The target is the N-terminal domain of a bacterial transcription regulator of the TrmB family, whose members typically bind DNA through a winged-helix fold.

Target sequence: MLKESLLQLGLDDKEASIYLASLELGPCAIQDIAKKSGIKRSTIYGIISDLKTRNLFTETVKGKKRLFIAASPETLGSLIERQRTLLEKILPELRGISNAELGKPKIRFYETLEEVRSVYSSTIEGTHKEILSIASYESGSLFLGREWIVNYIRKRVEKGIANRAIISNALSSSEITSSDATSLRQTKLLPSGKHFVTDIEIYGDKILIVSFEKEHWAVVIESQTISAMMKMVFSIMWDGLPDAN

The binder is a nanobody, a single antibody domain that reaches its target mainly through three loops, CDR1, CDR2 and CDR3. It is numbered straight along the chain, not by an antibody scheme.

Starting binder, the first reference: QVQLQESGGGLVQAGGSLKLSCTASGLTSNTLELGWFRQIARKKREFVASIYYINGITNYLDSVKGRFIISRDDAKNTLYLQMNSLKPEDTAVYYCAAYVRLDDDPYGESKTYWGQGTQVTVSS

A model of the two together, with the target as the first chain:
């Protein structure tokens, strides 16, 4: 009953047996776990190593003895939380695969900070050499975090991906443009009196659209035709705006 | 209406310190960024420092980092600029600014409000 329930929570047969044996024994040597579980000592070493990477086991040394300790049952909640987080991370891509079978553009929807950060990281992966941005830098700093954005920009530059950005004309925007030369970037400002609270990134055959404030979501649209049209719209805006400074 | 009033300017010797104050009225949750600019004669206004209204993240011109500290006191509706290790090239009229959206529309209108300025003069 308990073992069957642990299997349903993601432990395999031997992992569950070892965990239960160790819980009953408390801190103990491998041979004690082997006797209690009926599993060979050589097998237990490998399984405990795997369980330690999942935070379900620890070890300590008392004198010359190595003692092994099953994590408290409360830490099983952490196991489930990690699996839930992993599912949330991959779910948009799985949905995108489903939509591709219908002959439609791939559309993926993202809601959490971790998901949105992950999708921004994906904009600097692939073979494209330029990202076109229409952005609210102050809203992005609020949502993504300043240090995270600085690291993202550094990585983009390391990969040689150029950026043309149209940004909100906020107070700090002039400081942002002062780093253009070291950031592989050209920046233009929106006219005074206009603002965005969203972000649009155009790269390869993809468009990322992010709402940073009230709605807090991101969408990636993968379509050669839509991306090409948005690049043309960006180009018209870009040519119509004066250079920064 | 947002109204901004600077104070605290004056004459100071190089290496000295000044603290500028800006009292603000009419700030709302639609305020996005508060900051300081300076204008040296016959040049465009130059960004000095800012603070995002909601979360307090600060931004600085590189040449003033480590010397100037922007802060605010929400209870007094006052923005501060602590200026340390002042140099003659810091001589300027300093302006307080507020960047405000005019409605709740994510694609709507915004405006920058300015104070009247306060003179800071740093002598050799």
């Amino acid at each position: 009953m308990l073992k069957e329930s642990l299997l349903q929570l993601g432990l395999d047969d031997k992992e569950a047996s070892i965990y239960l044996a160790s819980l009953e024994l408390g801190p103990c040597a491998i041979q004690d776990i082997a006797k209690k579980s009926g599993i060979k000592r050589s097998t237990i070493y490998g399984i405990i190593s795997d369980l330690k990477t999942r935070n379900l086991f620890t070890e300590t040394v008392k004198g010359k003895k190595r003692l092994f300790i099953a994590a408290s049952p409360e830490t099983l909640g952490s196991l489930i939380e990690r699996q839930r987080t992993l599912l949330e991370k991959i779910l948009p891509e799985l949905r995108g695969i489903s939509n591709a079978e219908l002959g439609k553009p791939k559309i993926r929807f993202y809601e959490t900070l971790e998901e949105v950060r992950s999708v921004y990281s994906s904009t600097i992966e692939g073979t494209h050499k330029e990202i076109l941005s229409i952005a609210s830098y102050e809203s992005g700093s609020l949502f993504l975090g300043r240090e995270w954005i600085v690291n993202y920009i550094r990585k983009r530059v390391e990969k040689g991906i150029a950026n043309r950005a149209i940004i909100s004309n906020a107070l700090s925007s002039s400081e942002i443009t002062s780093s253009d030369a070291t950031s592989l970037r050209q920046t233009k400002l929106l006219p005074s009196g206009k603002h965005f609270v969203t972000d649009i990134e155009i790269y390869g055959d993809k468009i990322l659209i992010v709402s940073f404030e009230k709605e807090h979501w991101a969408v990636v649209i993968e379509s050669q035709t839509i991306s090409a049209m948005m690049k043309m719209v960006f180009s018209i805006m870009w040519d119509g705006l004066p250079d920064a400074n | 209406q947002v109204q901004l009033q600077e104070s605290g300017g004056g004459l100071v010797q190089a290496g000295g310190s000044l603290k500028l104050s800006c009292t603000a009225s009419g700030l709302t949750s639609n305020t996005l960024e508060l900051g300081w600019f300076r204008q040296i004669a016959r040049k465009k206004r130059e960004f000095v420092a800012s603070i995002y209204y909601i979360n307090g993240i600060t931004n600085y011109l590189d040449s003033v980092k480590g010397r100037f500290i922007i802060s605010r006191d929400d209870a007094k509706n006052t923005l501060y600029l602590q200026m340390n290790s002042l140099k003659p090239e810091d001589t300027a009229v300093y302006y307080c600014a507020a960047y405000v959206r005019l409605d709740d529309d994510p694609y709507g209108e915004s405006k920058t409000y300015w104070g009247q300025g306060t003179q800071v003069t740093v002598s050799s």

The site on the target combines helices and loops. Its helices offer Tyr137, Glu138, Ser141, Leu142, Arg146, Ser172, Ser174 and Glu175; its loops offer Ser168 to Leu171, Gly193 to His195, Val197 and Lys214. It is therefore a mixed surface, with greasy patches, both charges and exposed backbone. In the starting model, CDR1 and CDR2 lie mostly over the helices and the 168–172 stretch, while CDR3 also runs along the 193–198 loop. Structures and outcomes alike are computed, not measured: each verdict comes from a model's score of the predicted interface, and no assay stands behind it.

Problem: What does p.Glu33Met/Ser50Leu/Asn59Asp do, with one mutation in CDR1 and two in CDR2?

Solution: The mutant shows a large predicted loss, so the reference stays. In the reference, the binder's Glu33 side chain hydrogen-bonds to the backbone of target Leu171 and Ser172 and to the Ser172 side chain. Asn59 hydrogen-bonds to Arg146 and rests on Ser172, while Ser50 only grazes Leu171 and Ser172. The mutant's placement is uncertain, so its new contacts cannot be read. Methionine cannot replace glutamate's hydrogen bonds, which may contribute, though three mutations share the result.

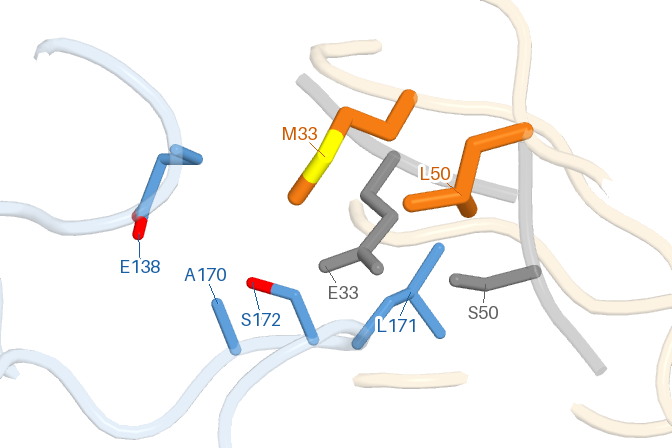
The binder mutations p.Glu33Met and p.Ser50Leu near target Glu138, Ala170, Leu171 and Ser172, with old side chains gray, new ones orange and target residues blue. Each close-up shows one of several predicted models, with close polar atoms joined by dashes; some don't hold up in repeat predictions, and the text doesn't count them.

Problem: In CDR3, how does p.Tyr99Ile/Tyr107Phe compare with the reference?

Solution: It underperforms in silico, by a plain margin, and is not carried forward. Tyr99 of the reference lies against target Asn169, Ala170 and Leu171; Tyr107 touches Phe196 and Thr198 and hydrogen-bonds to Thr198. The model gives no dependable placement for the mutant. Phenylalanine keeps the ring but lacks the hydroxyl, and isoleucine has no ring at all, so lost aromatic and polar contacts are a reasonable inference. The pair cannot be separated.

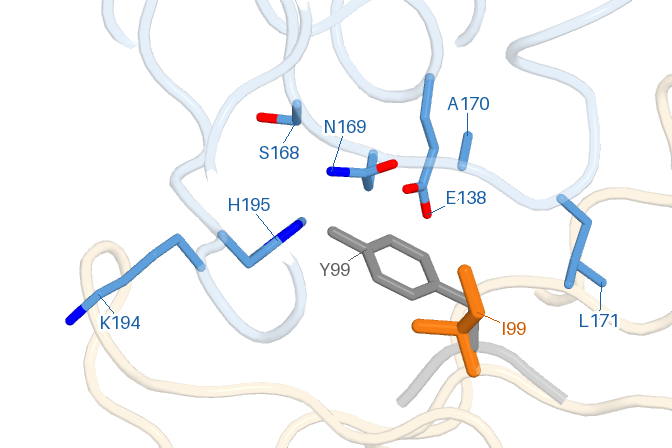
The binder mutation p.Tyr99Ile beside target residues Glu138, Ser168 to Leu171, Lys194 and His195.

Problem: What follows from p.Leu34Val/Asp104Leu/Thr112Ala, one mutation in CDR1 and two in CDR3?

Solution: The mutant is far inferior by the score, and the reference is unchanged. All three original residues are marginal: Leu34 and Thr112 graze target Leu171, and Asp104 grazes Lys214. Such light contacts do not explain so large a drop, and the mutant's own pose is unreliable. One possible factor is that leucine removes a negative charge near the positive Lys214.

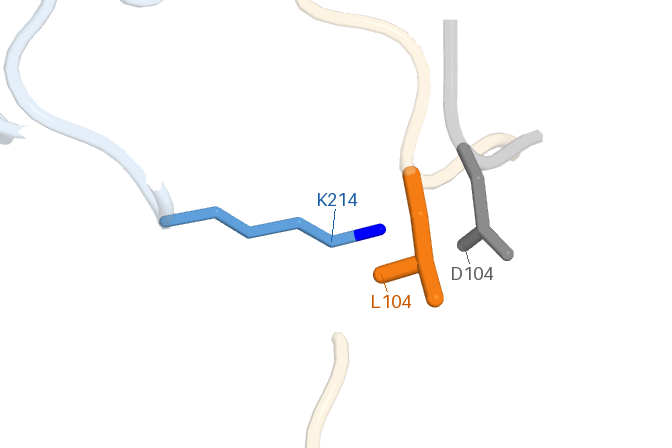
The binder mutation p.Asp104Leu near target Lys214.

Problem: Does p.Tyr52Lys/Gly108Tyr/Thr112Leu, spanning CDR2 and CDR3, help or hurt?

Solution: It is expected to hurt, and badly; the reference holds. Tyr52 sits against target Glu138 and Ser141, the backbone of Gly108 hydrogen-bonds to His195, and Thr112 lightly meets Leu171. What replaces these contacts is unclear, because the mutant is not placed with confidence. Lysine could attract Glu138 by charge but has no aromatic ring, so lost packing at position 52 may be part of the cost.

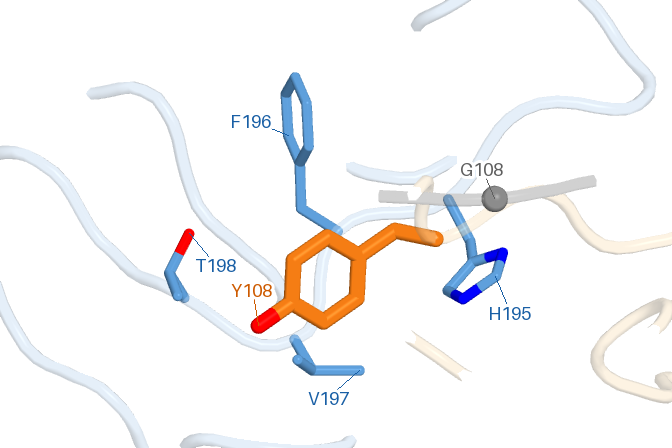
The binder mutation p.Gly108Tyr near target His195 to Thr198, with the mutant laid onto the earlier pose.

Problem: What is the effect of p.Gly35Leu/Tyr99Leu/Pro106Ala, in CDR1 and CDR3?

Solution: A large predicted loss, which leaves the reference in place. Gly35 just meets target Leu171, Tyr99 covers Asn169, Ala170 and Leu171, and Pro106 shares a backbone-to-backbone hydrogen bond with Val197. The mutant's arrangement is too uncertain to show which of these survive. Leucine is greasy but not aromatic, so it may be a poor stand-in for Tyr99; the other two mutations could matter as much.

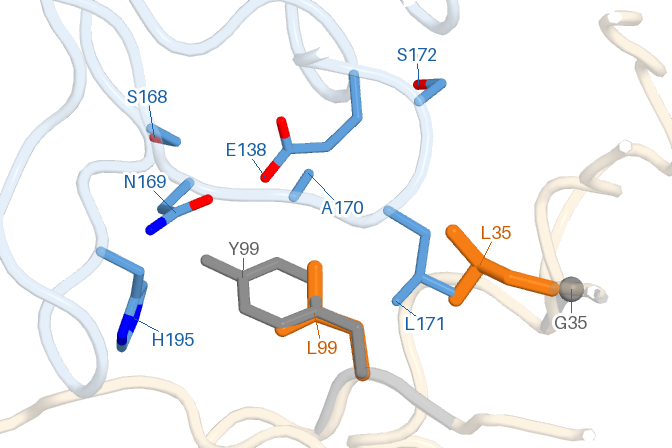
The binder mutations p.Tyr99Leu and p.Gly35Leu near target Glu138, Ser168 to Ser172 and His195, with the mutant laid onto the earlier pose.

Problem: How does p.Glu33Leu/Tyr99Asn, joining CDR1 and CDR3, score?

Solution: Far below the reference, which is retained. Both original residues meet the same stretch of target: Glu33 hydrogen-bonds at Leu171 and Ser172, and Tyr99 packs over Asn169 to Leu171. No trustworthy pose shows what the new side chains do. The likely trouble is a mismatch in both places, with leucine unable to hydrogen-bond and asparagine too small and polar to replace an aromatic ring.

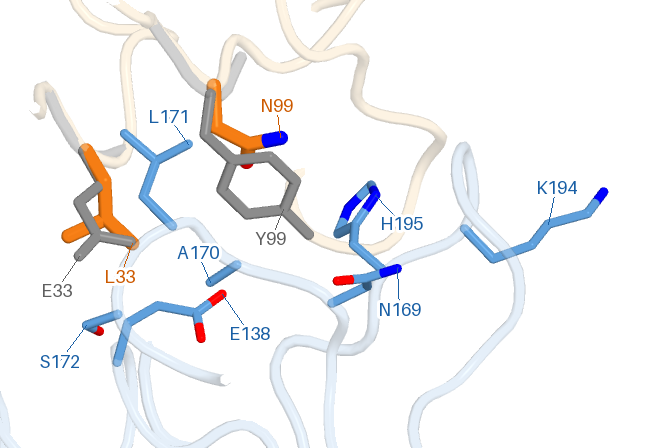
The binder mutations p.Tyr99Asn and p.Glu33Leu near target Glu138, Asn169 to Ser172, Lys194 and His195, with the mutant laid onto the earlier pose.

Problem: What happens with p.Leu32Met/Tyr99Leu/Ser110His, one mutation in CDR1 and two in CDR3?

Solution: The mutant is inferior by the score, a plain loss, and the reference remains. Here the new contacts are readable. Met32 packs on target Glu138, which Leu32 only brushes. Leu99 keeps Ala170 and Leu171 but gives up Asn169. His110 keeps its backbone bond with Gly193 and gains a hydrogen bond to His195, but the Ser110 side chain's bond to the Lys194 backbone is gone. Binder residues Asp105, Tyr107 and Gly108 also lose hydrogen bonds to the 195–198 stretch. This wider loosening of CDR3 probably outweighs the local gains.

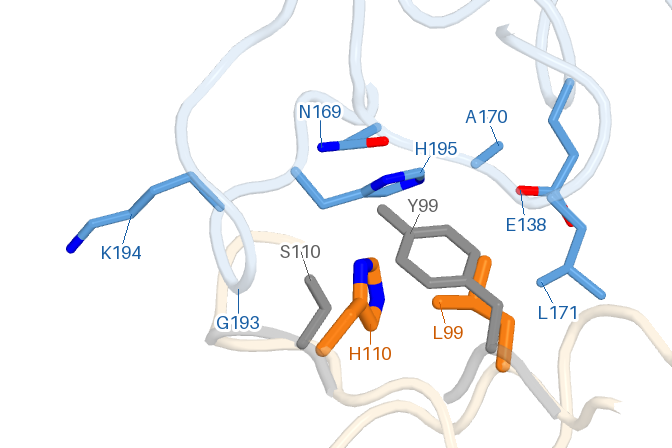
The binder mutations p.Tyr99Leu and p.Ser110His near target Glu138, Asn169 to Leu171 and Gly193 to His195.

Problem: Can CDR1 and CDR3 take p.Glu33Tyr/Thr112Ile?

Solution: Not according to the prediction, which gives a large loss; the reference stands. Glu33 is the main contact at stake, with its hydrogen bonds to target Leu171 and Ser172, while Thr112 merely grazes Leu171. The mutant's pose is not reliable. Tyrosine can hydrogen-bond, but it is bulkier than glutamate and uncharged, so it may not fit the same role.

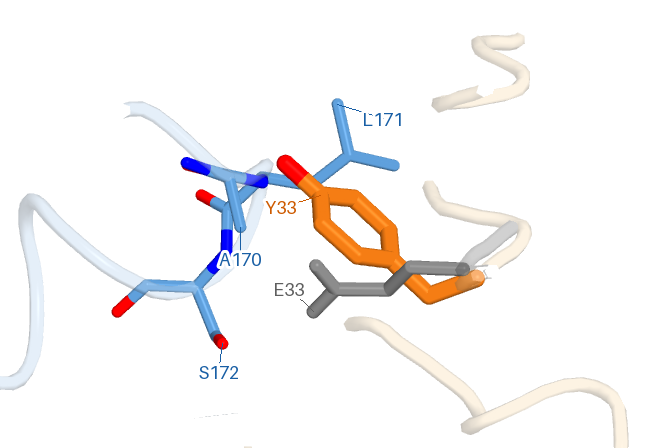
The binder mutation p.Glu33Tyr near target Ala170, Leu171 and Ser172, with the mutant laid onto the earlier pose.

Problem: What does p.Glu33Leu/Ser110Met, in CDR1 and CDR3, do to the interface?

Solution: It is expected to hurt strongly, and the reference is kept. Both original side chains hydrogen-bond to target backbone: Glu33 at Leu171 and Ser172, Ser110 at Lys194. Ser110 also has a backbone bond with Gly193. The mutant's contacts remain unresolved. Two polar side chains give way to greasy ones that cannot make those side-chain bonds, a plausible source of the loss.

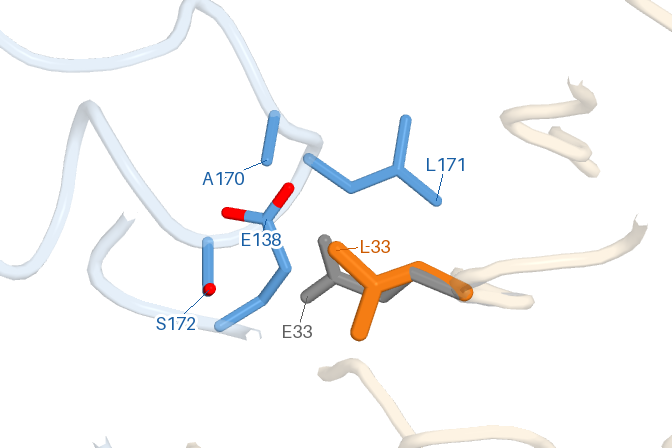
The binder mutation p.Glu33Leu near target Glu138, Ala170, Leu171 and Ser172.

Problem: Within CDR3, what is the outcome of p.Arg101Leu/Asp105Tyr?

Solution: A large predicted gain, and this mutant becomes the new reference. Arg101 forms a salt bridge with target Glu213; Leu101 instead packs on His195. Asp105 contributes a backbone hydrogen bond to His195; Tyr105 lies against Val197 and Glu213. Tyr99 now also packs on and hydrogen-bonds to His195, while Tyr107 lets go of Phe196 and Thr198. The inference is that greasy and aromatic packing around His195 and Val197 is worth more here than the contacts given up. The two mutations arrive together, so neither can claim the gain.

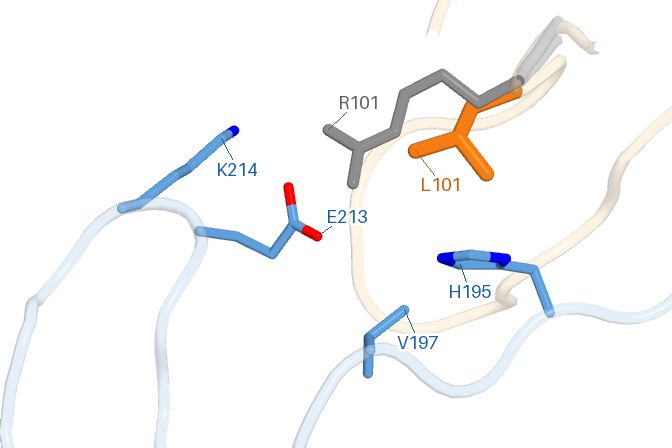
The binder mutation p.Arg101Leu near target His195, Val197, Glu213 and Lys214.

Problem: Against this new reference, how does p.Glu33Ser/Ser110Gly in CDR1 and CDR3 fare?

Solution: It underperforms in silico by a wide margin and is dropped. The reference still has Glu33 hydrogen-bonded at target Leu171 and Ser172, and the Ser110 side chain bonded to the Lys194 backbone. The mutant has no firmly predicted pose. Serine is much shorter than glutamate, and glycine has no side chain to bond with, so both anchors may be weakened.

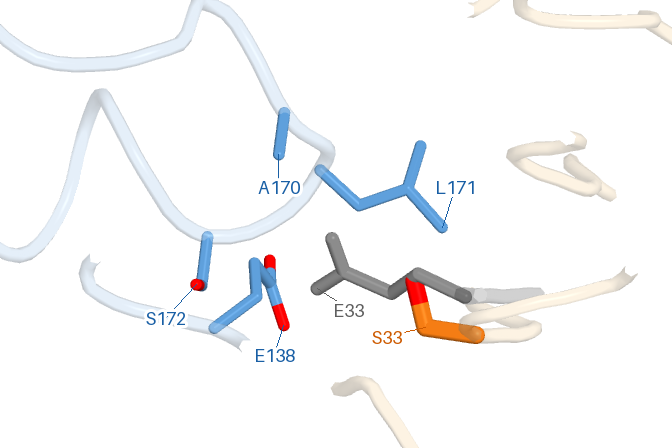
The binder mutation p.Glu33Ser near target Glu138, Ala170, Leu171 and Ser172.

Problem: What does p.Ile54Ser/Ile57Asn/Pro106Leu, two mutations in CDR2 and one in CDR3, achieve?

Solution: The mutant outperforms the reference in silico, a plain gain, and takes its place. The contacts hardly account for it. Ile54 has no steady partner and Ser54 only grazes target Leu142; Ile57 skims Ser141 and Arg146, and Asn57 skims Arg146 alone. Position 106 has no steady contact before or after. Perhaps polar side chains suit the thinly covered CDR2 edge better than greasy ones, but the three mutations are not tested apart.

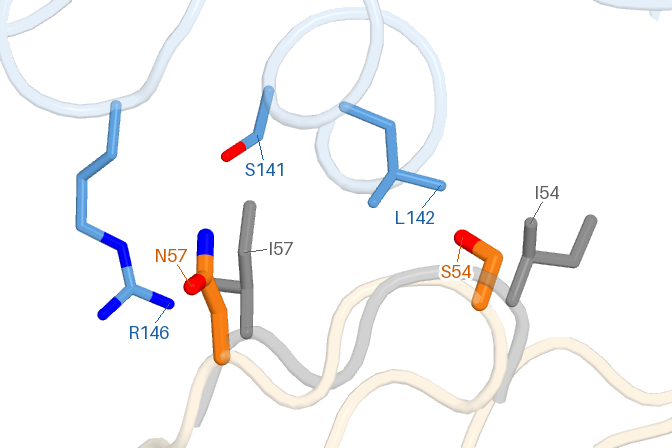
The binder mutations p.Ile57Asn and p.Ile54Ser near target Ser141, Leu142 and Arg146.

Problem: What results from p.Asn57Ile/Tyr99Glu, in CDR2 and CDR3?

Solution: A large predicted loss, so the reference keeps its asparagine and tyrosine. Ile57 regains a light touch on target Ser141. Glu99 keeps only Leu171, where Tyr99 also packs on Asn169, Ala170 and His195 and hydrogen-bonds to His195. Ser110 loses its bond to the Lys194 backbone, although binder Glu109 gains a salt bridge with Lys194. Glutamate has no aromatic ring, and the lost packing is the likeliest cost.

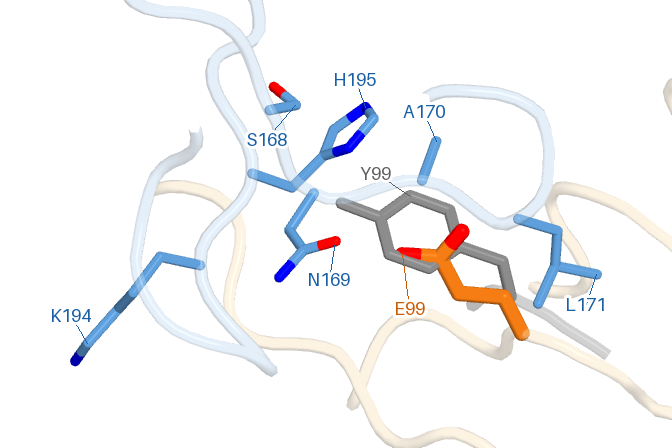
The binder mutation p.Tyr99Glu near target Ser168 to Leu171, Lys194 and His195.

Problem: How does the interface respond to p.Gly35Leu/Asn57Glu/Ala97Leu, one mutation in each CDR?

Solution: The mutant is far inferior by the score, and the reference is unaltered. The binder is predicted to settle elsewhere on the target: Leu35 grazes Ser49, Glu57 forms a salt bridge with Arg66, and Leu97 grazes Thr53. In the reference, Gly35 and Ala97 both meet Leu171, Ala97 more closely. Leucine is larger than either, so crowding at that spot may push the binder away.

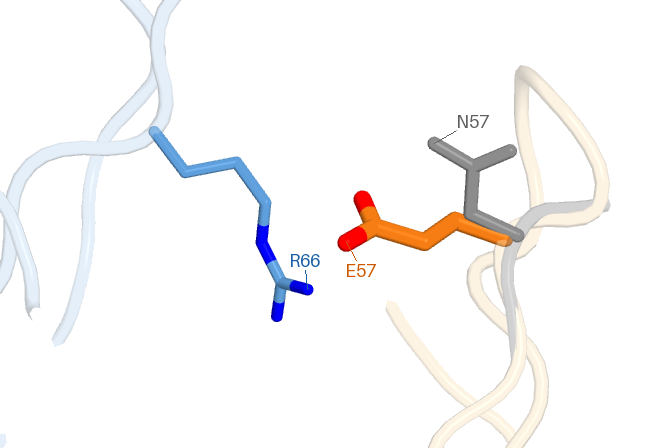
The binder mutation p.Asn57Glu near target Arg66, with the old binder laid onto the new pose.

Problem: Is p.Asn59Leu/Ala97Ser/Ser110His, in CDR2 and CDR3, an improvement?

Solution: No; a large loss is predicted, and the reference is kept. Asn59 hydrogen-bonds to target Arg146 and packs on Ser172, Ala97 packs on Leu171, and Ser110 bonds to the backbone of Gly193 and Lys194. The mutant's pose is too doubtful to follow these contacts. Leucine cannot hydrogen-bond to Arg146, which offers a partial reason, with the other two mutations unresolved.

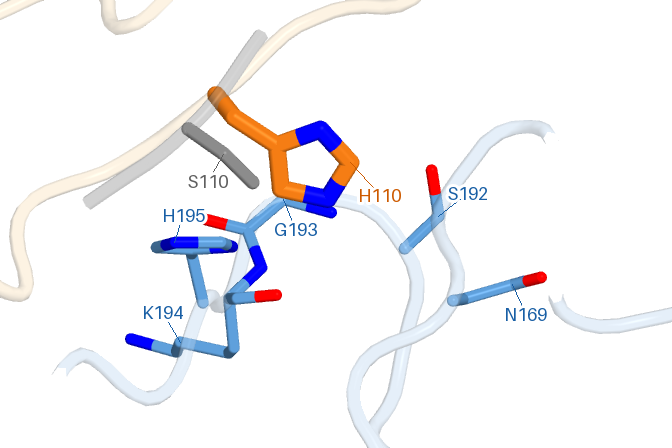
The binder mutation p.Ser110His near target Asn169 and Ser192 to His195.

Problem: What does p.Leu101Tyr/Gly108Phe bring to CDR3?

Solution: A predicted loss of plain size, and the reference does not change. The contacts do not show why. Tyr101 packs on target His195 just as Leu101 does, and Phe108 keeps the backbone bond with His195 while adding contact with Val197. Both new side chains are larger, so a hidden cost in fitting them is possible, but extra contact clearly does not guarantee a better score.

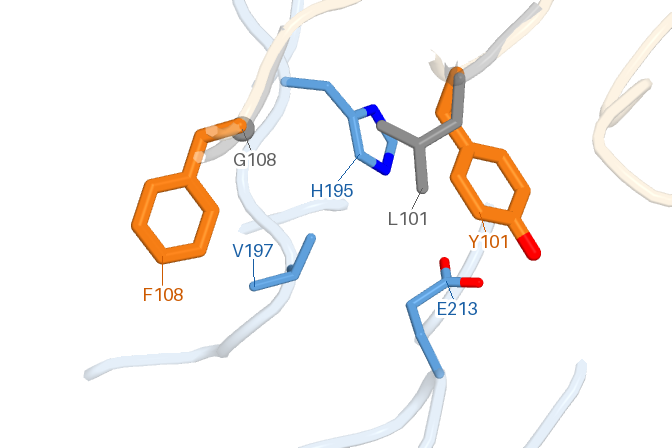
The binder mutations p.Gly108Phe and p.Leu101Tyr near target His195, Val197 and Glu213.

Problem: How does p.Gly35Ser/Asn59Thr, in CDR1 and CDR2, change the interface?

Solution: For the worse, with a large predicted loss; the reference is not replaced. Ser35 packs on target Leu171 more fully than Gly35. Thr59 keeps Ser172 and adds Glu175 but loses the hydrogen bond to Arg146. Tyr52 also leaves Leu142, and Ser110 loses its bond to the Lys194 backbone. Threonine is shorter than asparagine and lacks its amide, which may explain the missing Arg146 bond, though not necessarily the whole drop.

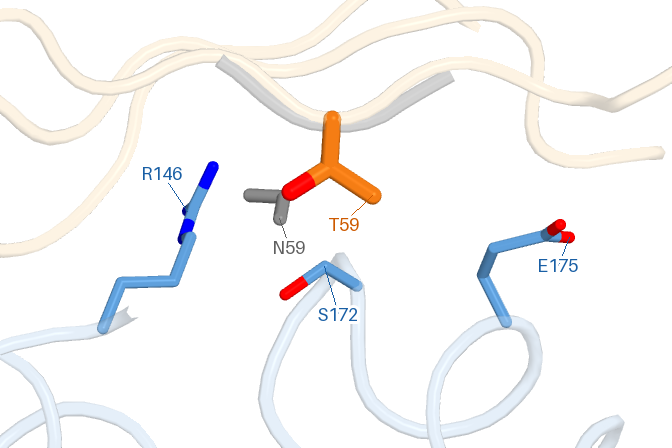
The binder mutation p.Asn59Thr near target Arg146, Ser172 and Glu175.

The best design overall is the p.Ile54Ser/Ile57Asn/Pro106Leu mutant, which also carries p.Arg101Leu/Asp105Tyr. It is predicted to be far better than the starting binder.

Final sequence: QVQLQESGGGLVQAGGSLKLSCTASGLTSNTLELGWFRQIARKKREFVASIYYSNGNTNYLDSVKGRFIISRDDAKNTLYLQMNSLKPEDTAVYYCAAYVLLDDYLYGESKTYWGQGTQVTVSS

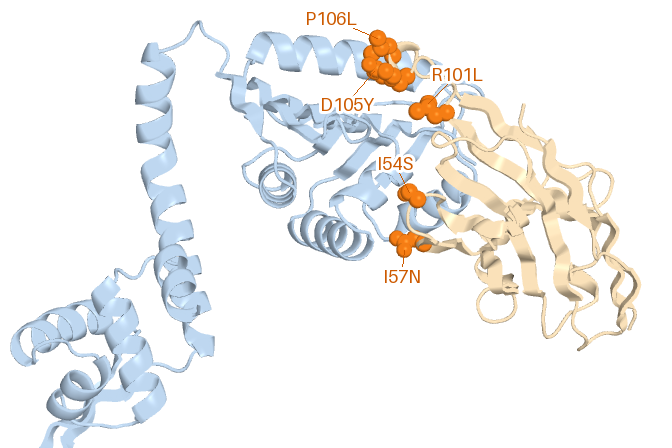
The whole final complex, with the target pale blue, the binder pale orange and the side chains that differ from the start shown as orange spheres.

What the predictions favor is a polar anchor in CDR1, an aromatic CDR3 and small residues where the chains meet closely. Glu33 serves target Leu171 and Ser172; methionine, leucine, tyrosine and serine all accompany large losses there. Tyr99 covers Asn169 to Leu171 and, in the final model, His195; isoleucine, leucine, asparagine and glutamate all score worse, so a large aromatic side chain looks wise. Asn59, with its hydrogen bond to Arg146, is best left alone, since aspartate, leucine and threonine all fall in losing mutants. Ser110 seems to suit the backbone at Gly193 and Lys194 better than histidine, methionine or glycine.

Near His195 and Lys214, leucine at 101 with tyrosine at 105 is favored over the original charged pair. At the CDR2 edge, serine at 54 and asparagine at 57 belong to a winning set, but their separate worth is unknown. Avoid bulk at Gly35, Ala97 and Gly108, and be wary even of serine at 35 or 97. All these lessons come from mutations made in groups, so each is a lead to test singly, not a settled rule.